Researcher: The target is an antibiotic biosynthesis monooxygenase from Novosphingobium: MTFAKQYVLTAAEDKVTDLKLALLALAIRVRSIPGASGVEVLQDRDDPANFLFIEHWDSAEAHQSGGKLLGKEAFAPIMGAIGAPPKAYSLDSLMD

The starting binder is a nanobody, numbered sequentially along its chain: EVQLVESGGGLVQAGGSLRLSCVASGIDVEIGSMAWYRQPPGNERDWVATIFRKWIEYADSVKGRFTVSRDNAKNTLYLQMNSLEPEDTATYYCWDNFLDIWGQGTLVTVSS

The two are predicted to dock like this:
Amino acid sequence: MTFAKQYVLTAAEDKVTDLKLALLALAIRVRSIPGASGVEVLQDRDDPANFLFIEHWDSAEAHQSGGKLLGKEAFAPIMGAIGAPPKAYSLDSLMD
Amino acid sequence: EVQLVESGGGLVQAGGSLRLSCVASGIDVEIGSMAWYRQPPGNERDWVATIFRKWIEYADSVKGRFTVSRDNAKNTLYLQMNSLEPEDTATYYCWDNFLDIWGQGTLVTVSS
């Protein structure tokens, strides 16, 4: 079974566009990591400050190894644009 | 490579104090969403505290006894533990929420 990592992120006031752009840039970086099989970036239609960032990985081990390759360039823009701690979920993909 | 390294664990008498350190490399603790967890012997990891900017939250079991802080110049997260009890005995871990990266842990033993 493949592994998914979901983040729920809430943009800080006046940072919706910043967070959106940061997440899209992160998605490009994640898709280039060995063992990453997909990324989804979703924005809540009823609350535009609210985003889901969903990573699909070949395994939990691939995700853990891949996370260590991300640096300040990927991390800082997202952390600078959110207004609350990210909420993370480690998931099994049931429809693979 | 991103790394988190905990230190400051040891043996302490009940009622005593310890300060744990978590030195980060490859990320900035100033802007990070980070936490302390602990794993008592033979048990699962339990959440202890979270820090994100000015937001600090504590588990009920440690509230009033433990304090999280950081030194941005040293890129270090701290856990000040006061009024320690034998049930605080655990391996303590530093964690970055967004990257899901853990340190290797530091053992705290509280004797009665």
């Amino acid at each position: 079974m493949t592994f998914a990592k979901q983040y729920v992120l809430t943009a800080a006031e006046d940072k919706v566009t910043d967070l959106k752009l940061a997440l899209l840039a992160l998605a490009i970086r994640v898709r280039s990591i060995p063992g990453a099989s997909g990324v989804e970036v979703l924005q809540d239609r009823d609350d535009p400050a609210n985003f889901l960032f969903i990573e699909h990985w070949d395994s939990a081990e691939a995700h853990q190894s891949g996370g260590k390759l991300l640096g300040k360039e990927a991390f800082a823009p997202i952390m600078g644009a959110i207004g609350a701690p990210p909420k993370a979920y480690s998931l099994d993909s049931l429809m693979d | 490579e991103v790394q988190l390294v905990e230190s400051g664990g040891g043996l302490v008498q009940a009622g005593g104090s310890l300060r744990l350190s978590c030195v980060a490399s490859g990320i900035d603790v100033e802007i990070g969403s980070m936490a302390w967890y602990r794993q008592p012997p033979g048990n699962e990891r339990d959440w202890v505290a979270t820090i994100f900017r000015k937001w600090i939250e504590y588990a009920d079991s440690v509230k009033g006894r433990f304090t999280v802080s950081r030194d941005n110049a040293k890129n270090t997260l701290y856990l000040q533990m006061n009024s320690l009890e034998p049930e605080d005995t655990a391996t303590y871990y530093c964690w970055d929420n967004f990257l899901d990266i853990w340190g290797q842990g530091t053992l705290v033993t509280v004797s009665s």

Modeller: Every structure and binding effect here is a computed prediction, and none is measured.

Researcher: Binder D100, in CDR3, forms a salt bridge with target K5 and rests against H63. After D to R at position 100, does the binder bind more or less avidly?

Modeller: Less avidly, the prediction says, so the starting design stays. No reliable pose emerges, but putting a positive charge beside a lysine plausibly turns attraction into repulsion.

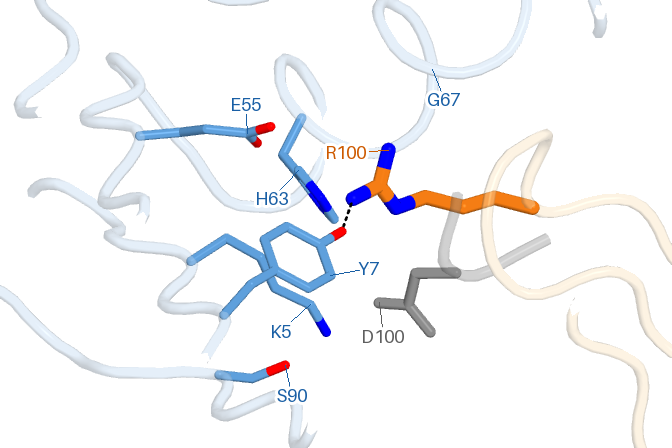
D to R at position 100 near target K5, H63 and S90, with the old side chain gray, the new one orange and target residues blue. In every panel, a dashed line is a polar contact in that particular model; the text counts only contacts that most of the models share.

Researcher: Take the same aspartate. Relative to the starting design, is D to L at position 100 a tighter or a looser binder?

Modeller: Predicted looser, and not kept. Its placement is uncertain, though leucine cannot pair with target K5 and may be a poor neighbour for that charge.

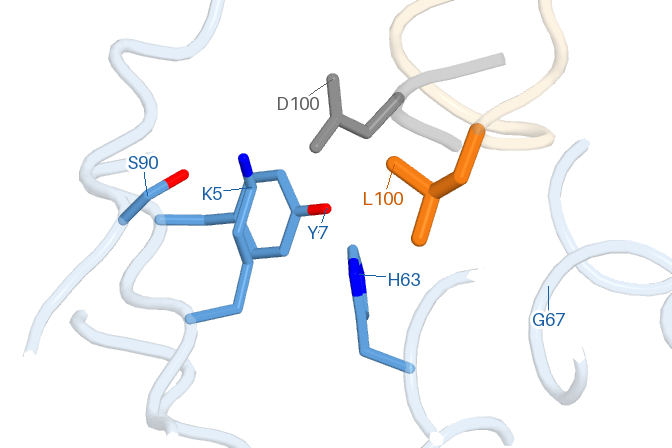
D to L at position 100 near target K5, Y7 and H63.

Researcher: Binder F98, in CDR3, lies against target Y7, L9, L26, F75, I78, M79 and P86, and hydrogen-bonds to Y7 through its backbone. Does F to I at position 98 favour binding or disfavour it?

Modeller: It disfavours binding in the model, so F98 stays. There is no dependable pose, but a smaller, branched side chain probably cannot fill this hydrophobic pocket as the ring does.

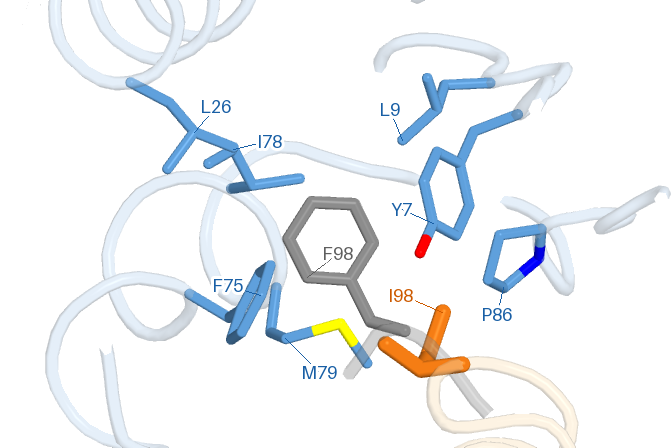
F to I at position 98 among target Y7, L9, F75 and M79.

Researcher: Back to the binder's partner for target K5. Is D to N at position 100 likely to make the binder stickier?

Modeller: No, likely less sticky, with no trustworthy pose. Asparagine keeps the size but drops the charge. Together with arginine and leucine, that suggests the negative charge matters, and D100 stays.

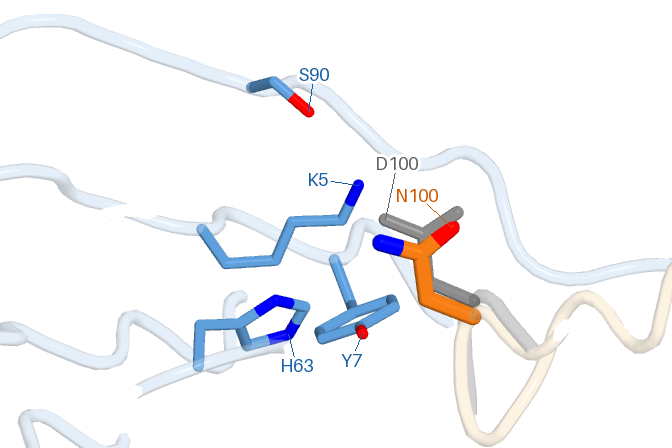
D to N at position 100, overlaid on the earlier pose near target K5 and H63.

Researcher: Binder N97, in CDR3, hydrogen-bonds to the backbone of target P86. What does N to Q at position 97 do to the interaction?

Modeller: It tightens the predicted interaction, giving the best design so far. Q97 lies against target A88, hydrogen-bonds to that residue's backbone, and uses its own backbone to bond with K5. Binder I31 also gains contact with target F75, and binder I101 with Q64. The extra methylene may let the amide reach further along the target's strand.

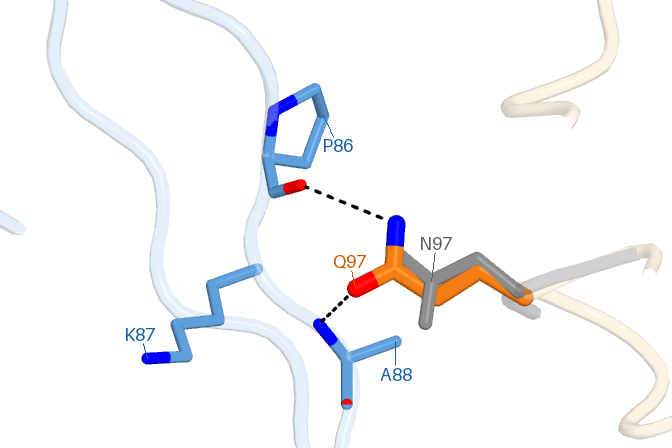
N to Q at position 97 near target P86, K87 and A88, with the old binder overlaid on the new pose.

Researcher: Binder E30, in CDR1, forms a salt bridge with target K72. Say we add E to D at position 30. Gain, loss, or no real change?

Modeller: No real change is predicted, so it is not adopted. The shorter acid still pairs with K72, presumably because the flexible lysine accommodates either length.

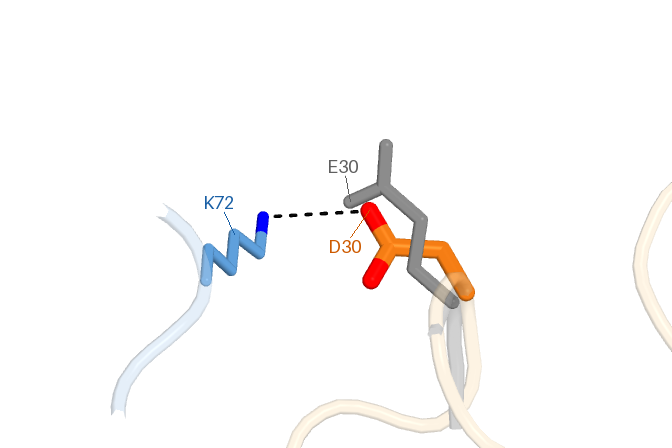
E to D at position 30 beside target K72.

Researcher: Binder L99, in CDR3, now touches target G67 and makes a backbone hydrogen bond to Q64. After L to S at position 99, is binding more or less avid?

Modeller: Apparently neither; computed binding looks unchanged, and L99 stays. Serine only grazes target H63 and Q64, and binder V2 loses contact with target K68. Those lost contacts seem to contribute little.

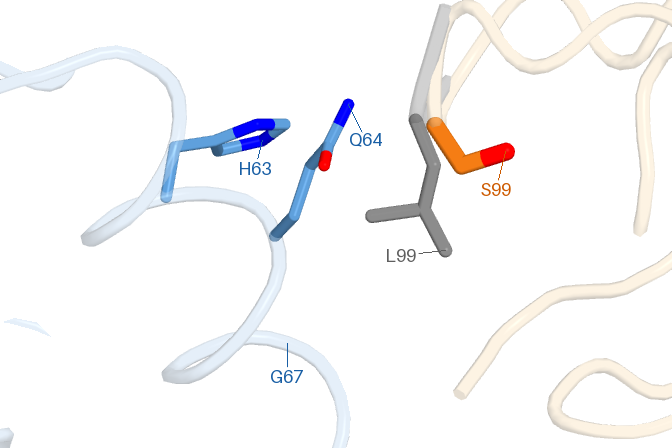
L to S at position 99 near target H63, Q64 and G67.

Researcher: This design combines E to Y at position 30, W to F at position 55 and D to L at position 100. Binder E30 pairs with target K72, W55 in CDR2 covers the target's loop from I82 to P85, and D100 now just brushes K5, Q64 and S90. Tighter or looser than the best design so far?

Modeller: Much looser by prediction, and none is kept. No convincing pose results. The design removes two acids and shrinks a ring, so the blame cannot be assigned, although leucine at 100 also fares poorly in the starting design.

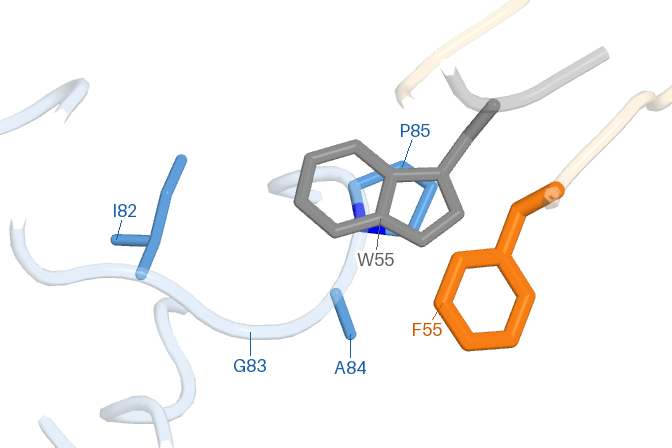
W to F at position 55 beside target I82, G83, A84 and P85.

Researcher: Now combine E to D at position 30, S to H at position 33 and L to S at position 99. Binder E30 pairs with target K72, S33 in CDR1 has no lasting contact, and L99 meets Q64 and G67. Does this favour binding or disfavour it?

Modeller: The model says it favours binding, and all three carry into the best design so far. H33 rests on target P85 and hydrogen-bonds to the backbone of P86. D30 keeps the salt bridge, while S99 skims K5, H63 and Q64. Binder V2 and I31 lose their contacts with target K68 and F75, respectively. Histidine's new contacts are a plausible explanation, since the other mutations are neutral singly, but it is never tried alone, so the gain belongs to the combination.

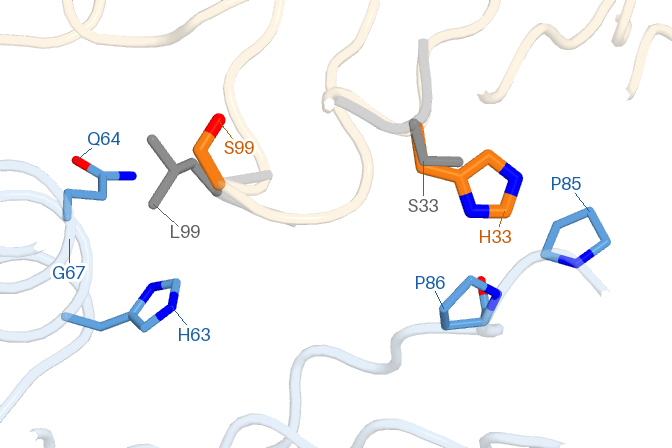
L to S at position 99 and S to H at position 33, with target H63, Q64, P85 and P86.

Researcher: Binder G26, in CDR1, hardly reaches target K68. Is G to M at position 26 likely to make the binder stickier?

Modeller: No, likely unchanged, so glycine stays. Methionine does settle against K68, but leaning on a mobile lysine may be worth little.

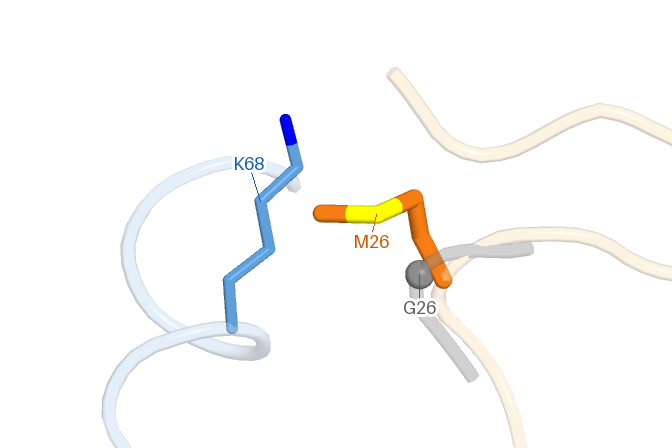
G to M at position 26 beside target K68.

Researcher: Binder W55 lies over target G83, A84 and P85. What does W to D at position 55 do to the interaction?

Modeller: It greatly loosens the predicted interaction, so W55 stays. The pose is unresolved, but this nonpolar loop probably suits a broad ring far better than a small acid.

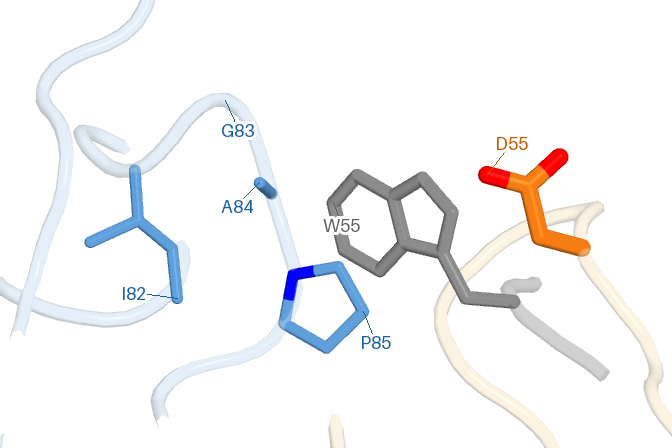
W to D at position 55 beside target G83, A84 and P85.

Researcher: Say we make D to K at position 28, D to E at position 30 and F to N at position 52. Binder D28 in CDR1 touches target K72, D30 pairs with it, and F52 in CDR2 contacts M79, I82, P85 and P86. Gain, loss, or no real change?

Modeller: A large predicted loss, with no credible pose, and all are dropped. Glutamate at 30 is tolerated in earlier designs. A lysine near target K72 or the missing ring at 52 could be responsible, but this design cannot separate them.

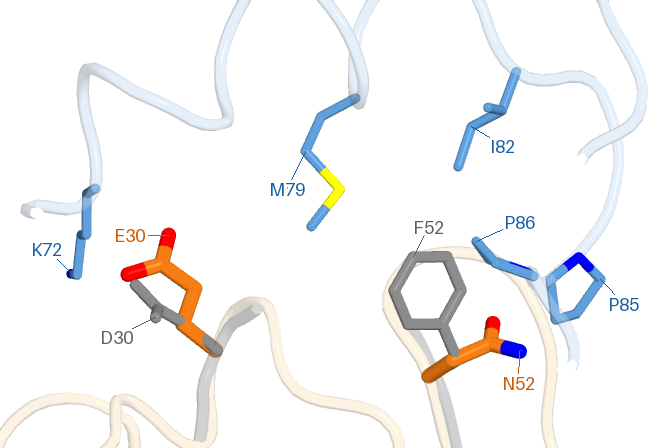
F to N at position 52 and D to E at position 30, overlaid on the earlier pose with target K72, M79, I82 and P85.

Researcher: Binder D30 holds the salt bridge to target K72. After D to H at position 30 alone, is binding more or less avid?

Modeller: Far less avid in the model, so D30 stays. No firm pose is available, but the comparison suggests a need for negative charge: either acid serves, while the mostly neutral histidine does not.

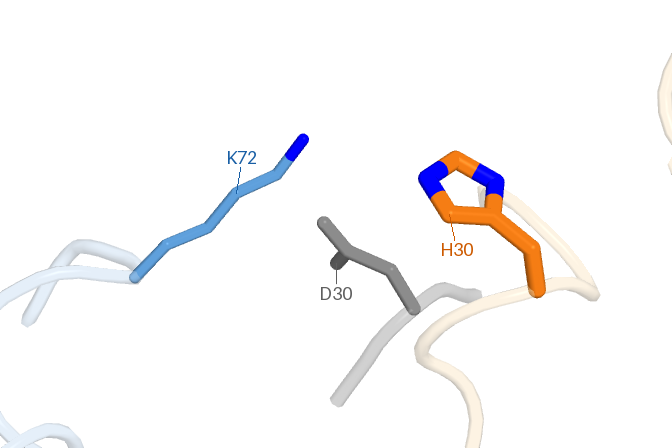
D to H at position 30 beside target K72.

Researcher: Consider D to H at position 28, F to S at position 52 and D to G at position 100. Binder D28 touches target K72, F52 sits against M79, I82, P85 and P86, and D100 now hydrogen-bonds to S90. Tighter or looser than the best design so far?

Modeller: Predicted to be much looser, and none carries forward. The binder cannot be placed with confidence. Losing the hydrophobic ring at 52 or the acid at 100 could each hurt, but no single mutation is isolated.

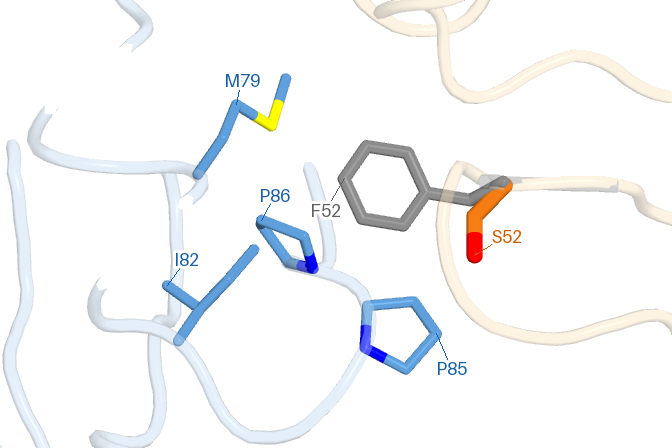
F to S at position 52, overlaid on the earlier pose among target M79, I82, P85 and P86.

Researcher: Binder D28 still rests against target K72. Does D to W at position 28 favour binding or disfavour it?

Modeller: It favours predicted binding and becomes the best design so far. W28 lies against target G71 and K72, and binder I31 regains contact with target F75. The indole probably covers the glycine and the lysine's hydrocarbon stem, while binder D30 already supplies the countercharge.

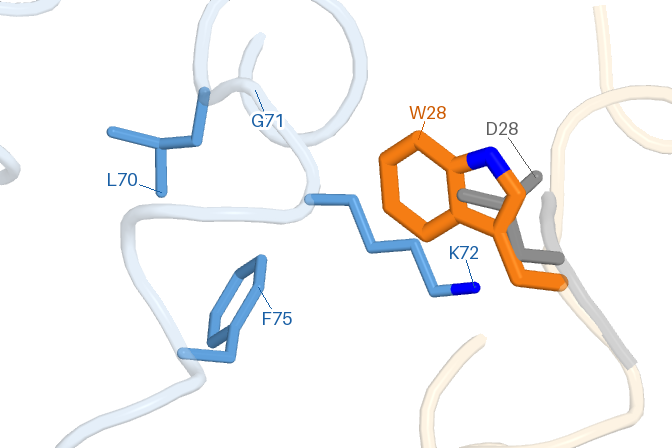
D to W at position 28 near target G71, K72 and F75.

Researcher: Binder I101, in CDR3, contacts target Q64. Is I to Q at position 101 likely to make the binder stickier?

Modeller: No, likely unchanged, and I101 stays. Glutamine makes only a glancing contact with Q64, suggesting that this packing matters little.

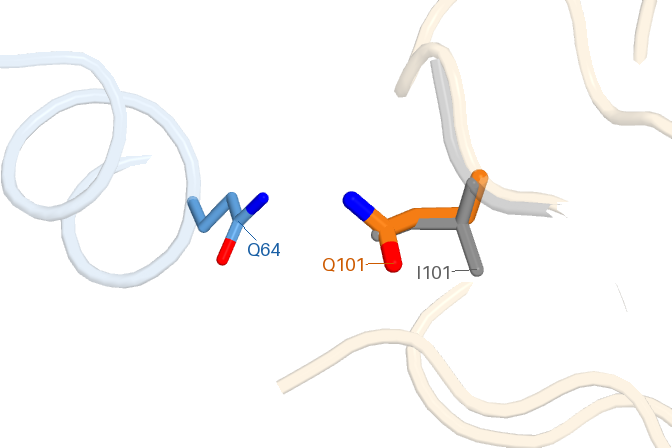
I to Q at position 101 beside target Q64.

Researcher: Which design is best overall, and what does this target want?

Modeller: It carries W28, D30, H33, Q97 and S99, and is predicted to bind far better than the start, with a confidently modelled interface: EVQLVESGGGLVQAGGSLRLSCVASGIWVDIGHMAWYRQPPGNERDWVATIFRKWIEYADSVKGRFTVSRDNAKNTLYLQMNSLEPEDTATYYCWDQFSDIWGQGTLVTVSS

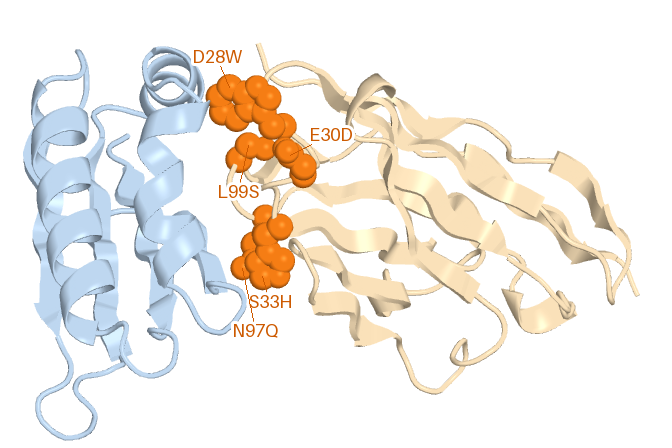
The final complex, with the target pale blue, the binder pale orange and side chains that differ from the start as orange spheres.

Modeller: Around target K72, the predictions favour an acid at binder position 30 and tryptophan at 28, with I31 against target F75 and M79. Along the target's stretch from M79 to P86, they favour keeping the broad rings of binder F52 and W55. Binder H33 and R53 add hydrogen bonds to the backbone there, though the evidence for F52 and H33 comes only from combinations, and R53 is never varied.

At the target's strands, they favour glutamine at binder 97 to reach A88, phenylalanine at 98 against Y7 and P86, and aspartate at 100, which first pairs with K5 and finally bonds to S90. Binder positions 26, 99 and 101 tolerate the substitutions tried. The predictions argue against removing the acid at 30 or 100, or trading the ring at 55 or 98 for a smaller, nonaromatic side chain.